Reading one tryptophan and a cluster of arginines: a minibinder against a DUF6530 family protein

The site we worked on posed an awkward chemical problem. Much of it was strongly polar, with several arginines and a scattering of acidic residues, so a binder had to answer charge with charge. In the middle of that surface, though, sat an exposed tryptophan, which wanted greasy or aromatic company. A good binder had to do both jobs at once, with a small protein.

The target was a DUF6530 family protein from Moraxella osloensis, and the binder was a minibinder of 94 residues. Whether a swap helped or hurt binding was judged by computer, from how a structure prediction model rated the interface; the structures were modelled as well, and nothing here was measured.

Target sequence: MDIPNHLSHKPVVKLENYADIDGMHAGKTDAVGLSIGLSQWGDEELSAKVWRHTDTRWSRQSEELPIHRVIDLTSMVCAAIYYADHAKLPEHSNLDISLANNKEYIAQLKKLIQENRPHLETSINNLKQILQQL

Starting binder sequence: LNLAKLMNDEDVNIFYFRKGGKGHLAVIKRQSDGRFLVVIVQVDKNLNAVIRWQNVLTRKAFFQKMRELGVDVRGHPYDPDLEKMIDELVEKLQ

In the starting model, the target's Trp41 was surrounded by binder residues Asn13, Phe15, Phe36, Phe62, Phe63 and Val73. The binder's Arg30 and Arg59 reached the acidic residues beside it. Elsewhere, the binder's first strand paired with target Arg60, Asp11 held target Ser8, and Glu83 and Asp87 on the last helix faced target Ser59, Arg60 and Gln61. I'll call the best design so far the incumbent, and each mutant was a single swap made on it.

The first mutant was Phe62Ile, on the binder's second helix, and it was expected to hurt. Phe62 had packed against target Trp41, while Ile62 made no steady contact with the target. Asn13 and Phe15 also lost their packing on Trp41, although Arg74 gained some. Losing a flat aromatic ring beside a tryptophan was the likely reason. The incumbent stayed as it was.

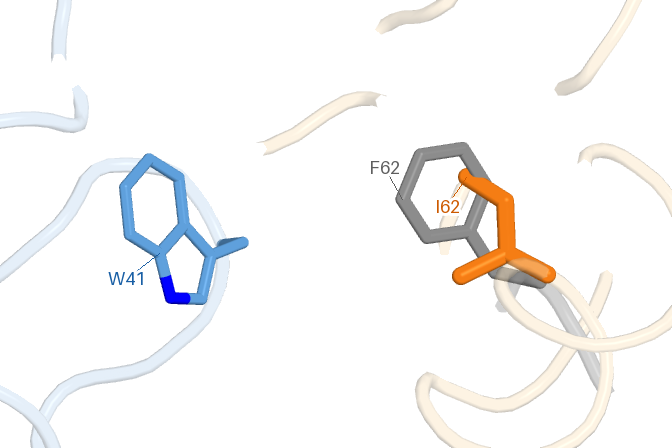
Close-up of Phe62Ile at target Trp41, with the old side chain in gray, the new one in orange and the target in blue. The close-ups each come from a single predicted structure, whose polar contacts are dashed; the text counts only contacts that most of the models share.

Next came Arg59Met, on the same helix, and this swap was expected to help. Arg59 had bonded through its side chain to the backbone of target Trp41 and formed salt bridges with Glu44 and Glu45. Met59 gave all that up and packed on Gly42 and Asp43. Around it, Ile28 now packed on Trp41 and Arg74 bonded to that residue's backbone, while Arg30 lost its contacts with Ser8 and Ser39. Perhaps a flexible, uncharged side chain simply suited the edge of the tryptophan better. Met59 was carried forward.

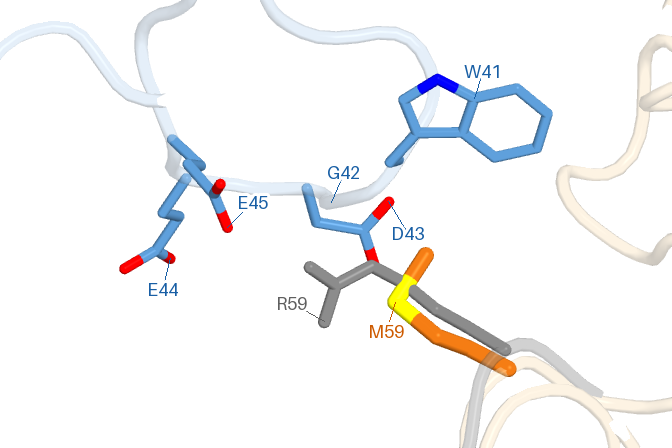
Close-up of Arg59Met beside target residues Trp41, Gly42, Asp43, Glu44 and Glu45.

Then we turned to a loop, with Val73Gly, and the model expected this one to hurt badly. Val73 had packed its side chain on target Trp41. Gly73 had no side chain to offer, and touched Trp41 only through a backbone hydrogen bond. There were gains nearby, including a salt bridge from Glu83 to target Arg60, but they evidently didn't compensate. The missing greasy contact, perhaps along with a looser loop, probably explained the drop. Val73 was kept.

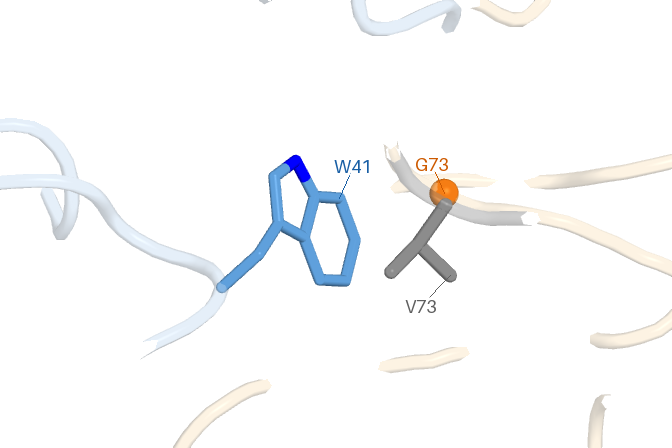
Close-up of Val73Gly at target Trp41.

Val90Ala took us to the far end of the last helix, and it too was expected to hurt. Val90 had only grazed target Arg60, and Ala90 only grazed Arg57. The larger changes were at a distance: Asn8 and Asp9 lost their backbone bonds to Arg57, and Asn8 swapped a side-chain bond to Arg60 for one to Arg57. Shrinking the side chain may have weakened the support at this edge, though the direct contacts said little. Val90 remained.

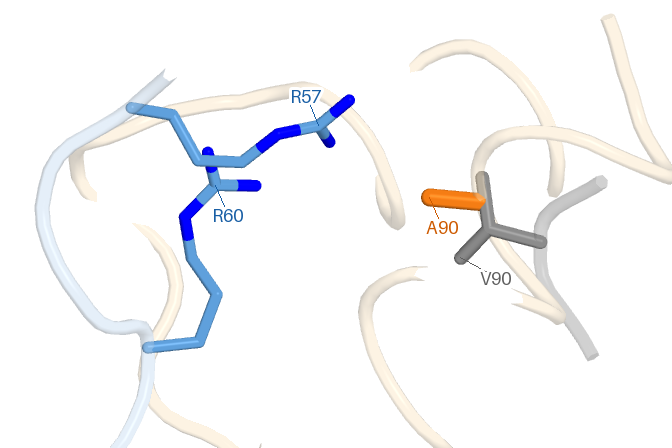
Close-up of Val90Ala near target residues Arg57 and Arg60.

One helix position along the same face gave us Glu83Gln, which was expected to hurt binding severely. Glu83 had packed on target Thr54 and Ser59 and hydrogen-bonded to Ser59 and Gln61. Gln83 kept both hydrogen bonds and the Thr54 packing, losing only the packing on Ser59. Asn8 and Asp9 also lost bonds to Arg57 and Arg60, with one new backbone bond to Arg60 in return. What the swap removed outright was a negative charge, which was probably valuable so close to the target's arginines. The incumbent held.

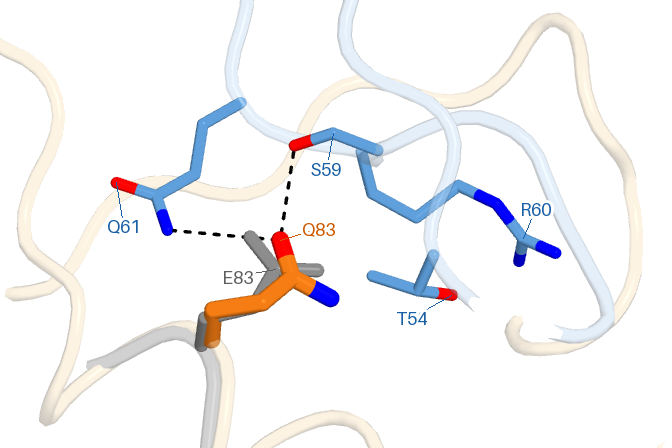
Close-up of Glu83Gln with target residues Thr54, Ser59, Arg60 and Gln61.

On the second strand we tried Arg30Tyr, and the prediction was that it would hurt. Arg30 had made a salt bridge with target Asp43 and a side-chain bond to the backbone of Gln40. Tyr30 packed on Gly42 and did neither. Arg74 picked up a salt bridge to Asp43, but lost its bond to the backbone of Trp41, and Ile28 came away from that tryptophan. A neutral ring was likely a poor replacement for positive charge facing an acid. Arg30 stayed in place.

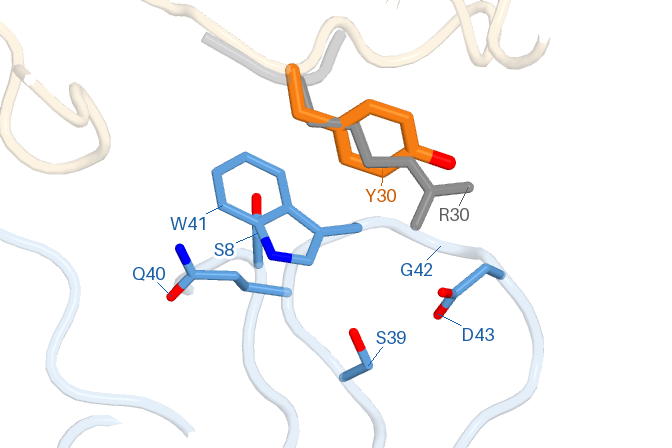
Close-up of Arg30Tyr with target residues Ser8, Ser39, Gln40, Trp41, Gly42 and Asp43.

His76Gln was a different sort of mutant, in a loop that didn't steadily touch the target. It was expected to help. Neither His76 nor Gln76 made a steady contact, and no other contact changed, so the interface offered no explanation, and I won't invent one. Gln76 joined Met59 in the incumbent.

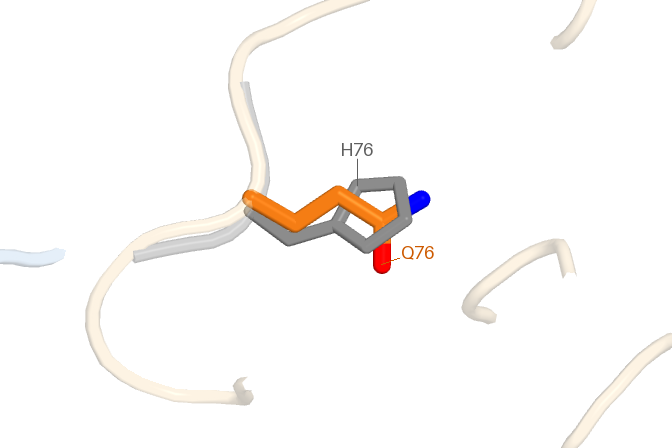
Close-up of His76Gln, where no target residue lies close enough to be drawn.

We went back to position 90 with Val90Gln, and here the expected effect was nil. Like valine, the glutamine only grazed target Arg60, and no contact elsewhere moved. A longer, polar side chain was apparently tolerated at this margin. With nothing gained, valine was retained.

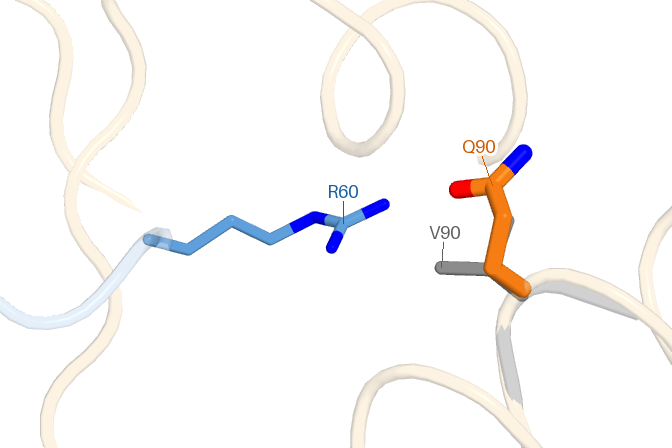
Close-up of Val90Gln near target Arg60.

Asp87Asn, further back on that helix, was also expected to make no real difference. Asp87 had formed a salt bridge with target Arg60, and Asn87 replaced it with a hydrogen bond. Glu83 lost its packing on Ser59 along the way. Compare this with Glu83, where removing a charge was predicted to be costly: here a polar contact with the arginine seemed to be enough. The incumbent kept its aspartate.

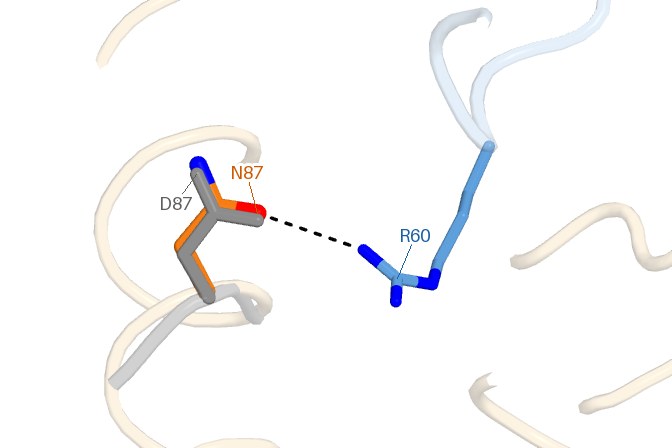
Close-up of Asp87Asn at target Arg60.

On the first strand, Ile14Trp was expected to hurt. At the position itself, little seemed to change, since both residues paired backbone to backbone with target Arg60 and packed on it. The losses were next door, where Asn8 and Asp9 gave up backbone bonds to Arg57 and Glu10 came off Leu7. Asp87 did gain a salt bridge to Arg57. The extra bulk of tryptophan may have disturbed its neighbours. Ile14 was kept.

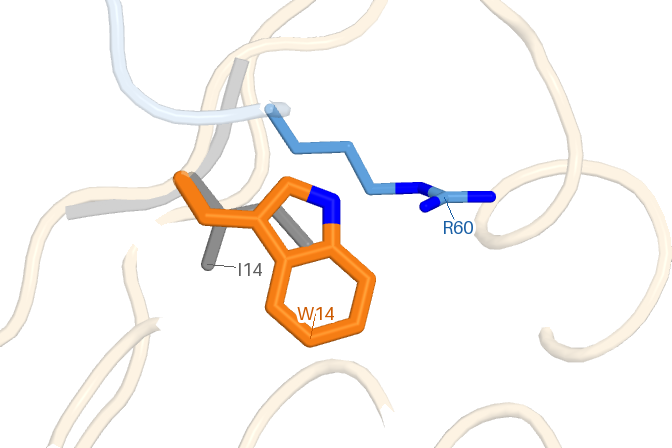
Close-up of Ile14Trp at target Arg60.

Arg74Tyr, in the loop beside Trp41, was predicted to leave binding about where it was. Arg74 had a salt bridge with target Glu45, a side-chain bond to the backbone of Trp41, and packing on Pro66. Tyr74 hydrogen-bonded to Ser39 and Glu45 instead, and packed broadly over Trp41, Glu45, Glu64, Leu65 and Pro66. The backbone bond to Arg69 survived. Wider ring contact plausibly made up for the lost charge. The arginine stayed.

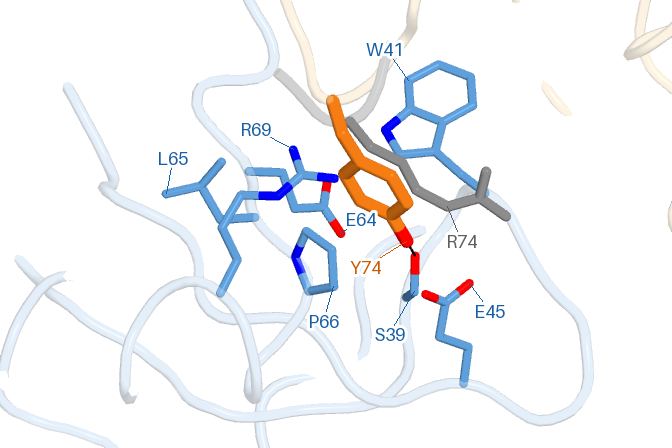
Close-up of Arg74Tyr with target residues Ser39, Trp41, Glu45, Glu64, Leu65, Pro66 and Arg69.

Position 90 came up once more, as Val90Trp, and again no change was expected. Even this large ring only skimmed target Arg60, and the one loss was Glu10's packing on Leu7. Bulk here seemed to bring neither benefit nor harm. Valine held its place.

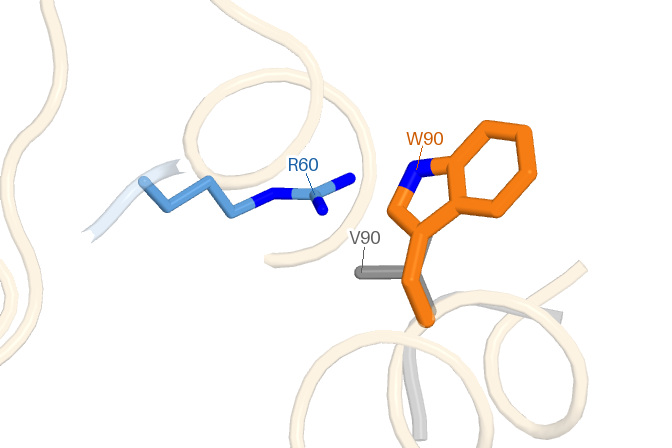
Close-up of Val90Trp near target Arg60.

Asp11Thr, in the loop before the first strand, was expected to hurt a great deal. Asp11 had packed on target Leu7 and Ser8, and its side chain had hydrogen-bonded to Ser8, including its backbone. Thr11 kept just one bond to Ser8, made by its own backbone. Asp9, Glu10 and Val12 lost contacts too, while Arg30, Val73 and Arg74 gained some around Trp41. The short, neutral threonine probably couldn't replace the aspartate's grip on the serine. The swap was dropped.

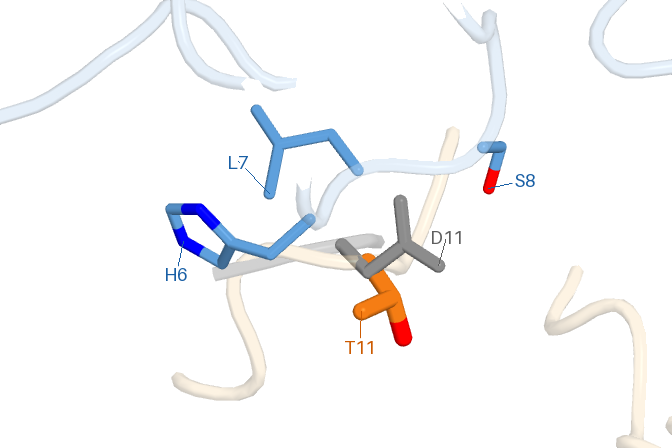
Close-up of Asp11Thr with target residues His6, Leu7 and Ser8.

With Phe63Thr we returned to the second helix, and this swap was expected to help. Phe63 had packed on target Trp41, and Thr63 touched nothing steadily. Yet Met59 and Arg74 both now packed on that tryptophan. One reading is that a smaller residue left them room to do so. Thr63 entered the incumbent, alongside Met59 and Gln76.

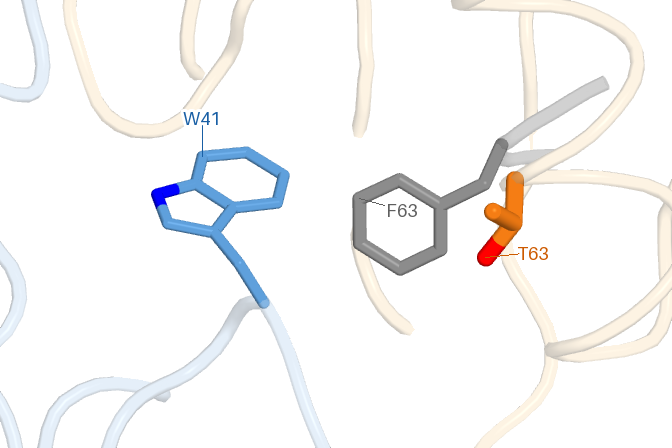
Close-up of Phe63Thr at target Trp41.

Ile28Leu, on the second strand, looked like the mildest of swaps, but it was expected to hurt badly. Ile28 had packed on target Trp41, and Leu28 did not. Asn13 and Phe15 lost their packing on Trp41 as well, and Asn13 also left Ser62. The two side chains are equally greasy and equal in size, so their different branching was the likely cause. Isoleucine stayed.

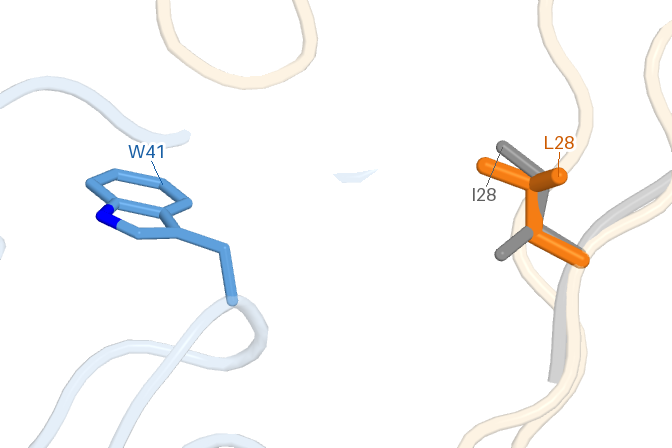
Close-up of Ile28Leu at target Trp41.

Val12Thr, just before the first strand, was likewise expected to hurt. Val12 had packed on target Arg60, and Thr12 scarcely met it. Asn13 gained packing and a side-chain bond to the backbone of Arg60, but Glu10 lost Leu7. Threonine is close to valine in size, so its added polarity was the probable problem. Valine was kept.

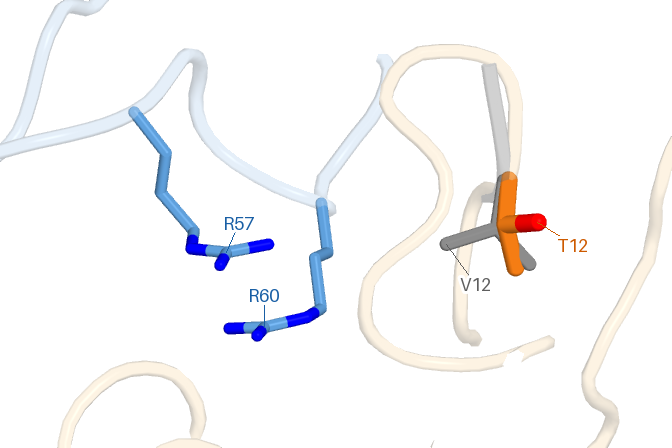
Close-up of Val12Thr with target residues Arg57 and Arg60.

Pro77Val, in the loop leading to the last helix, was expected to change nothing much. Both residues only brushed target Gln61. Val73 gained a backbone bond to Trp41, and Gln76 gained packing on Gln61 and a side-chain bond to the backbone of Ser62, but these didn't shift the prediction. Proline remained.

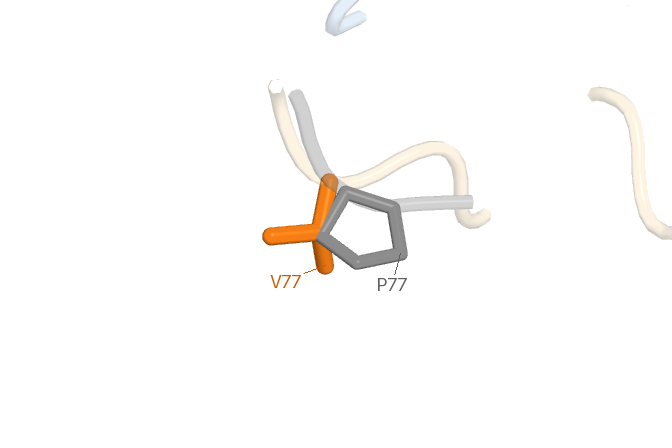
Close-up of Pro77Val, where no target residue lies close enough to be drawn.

That left the best design as the starting binder plus Arg59Met, His76Gln and Phe63Thr, and its predicted binding was far better than the start's.

Final binder sequence: LNLAKLMNDEDVNIFYFRKGGKGHLAVIKRQSDGRFLVVIVQVDKNLNAVIRWQNVLTMKAFTQKMRELGVDVRGQPYDPDLEKMIDELVEKLQ

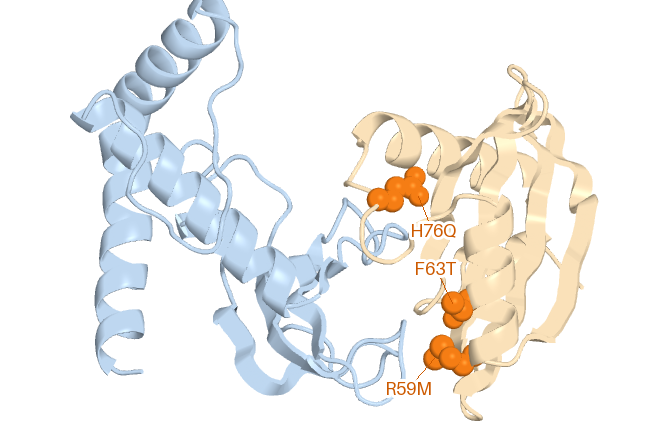
The whole final complex, with the target in pale blue, the binder in pale orange and the side chains that differ from the start as orange spheres.

So what did this target want from a binder? Around its Trp41, the predictions favored a fitted greasy surface: phenylalanine over isoleucine at 62, isoleucine over leucine at 28, and valine over glycine at 73. More aromatic bulk wasn't always better, since threonine beat phenylalanine at 63, and methionine beat arginine at 59.

Charge mattered by position. The predictions favored a positive residue at 30, facing target Asp43, and a negative one at 83, near the arginines. Aspartate was preferred over threonine at 11, where it held Ser8. At 87, either aspartate or asparagine would do, and at 74 either arginine or tyrosine.

Along target Arg60, they favored valine over a polar threonine at 12, and isoleucine over a bulky tryptophan at 14. Position 90 accepted valine, glutamine or tryptophan, but not alanine, and position 77 accepted proline or valine. Glutamine at 76 was favored for reasons the contacts didn't show. Most positions saw only one alternative, so these are preferences between the residues compared, not general rules.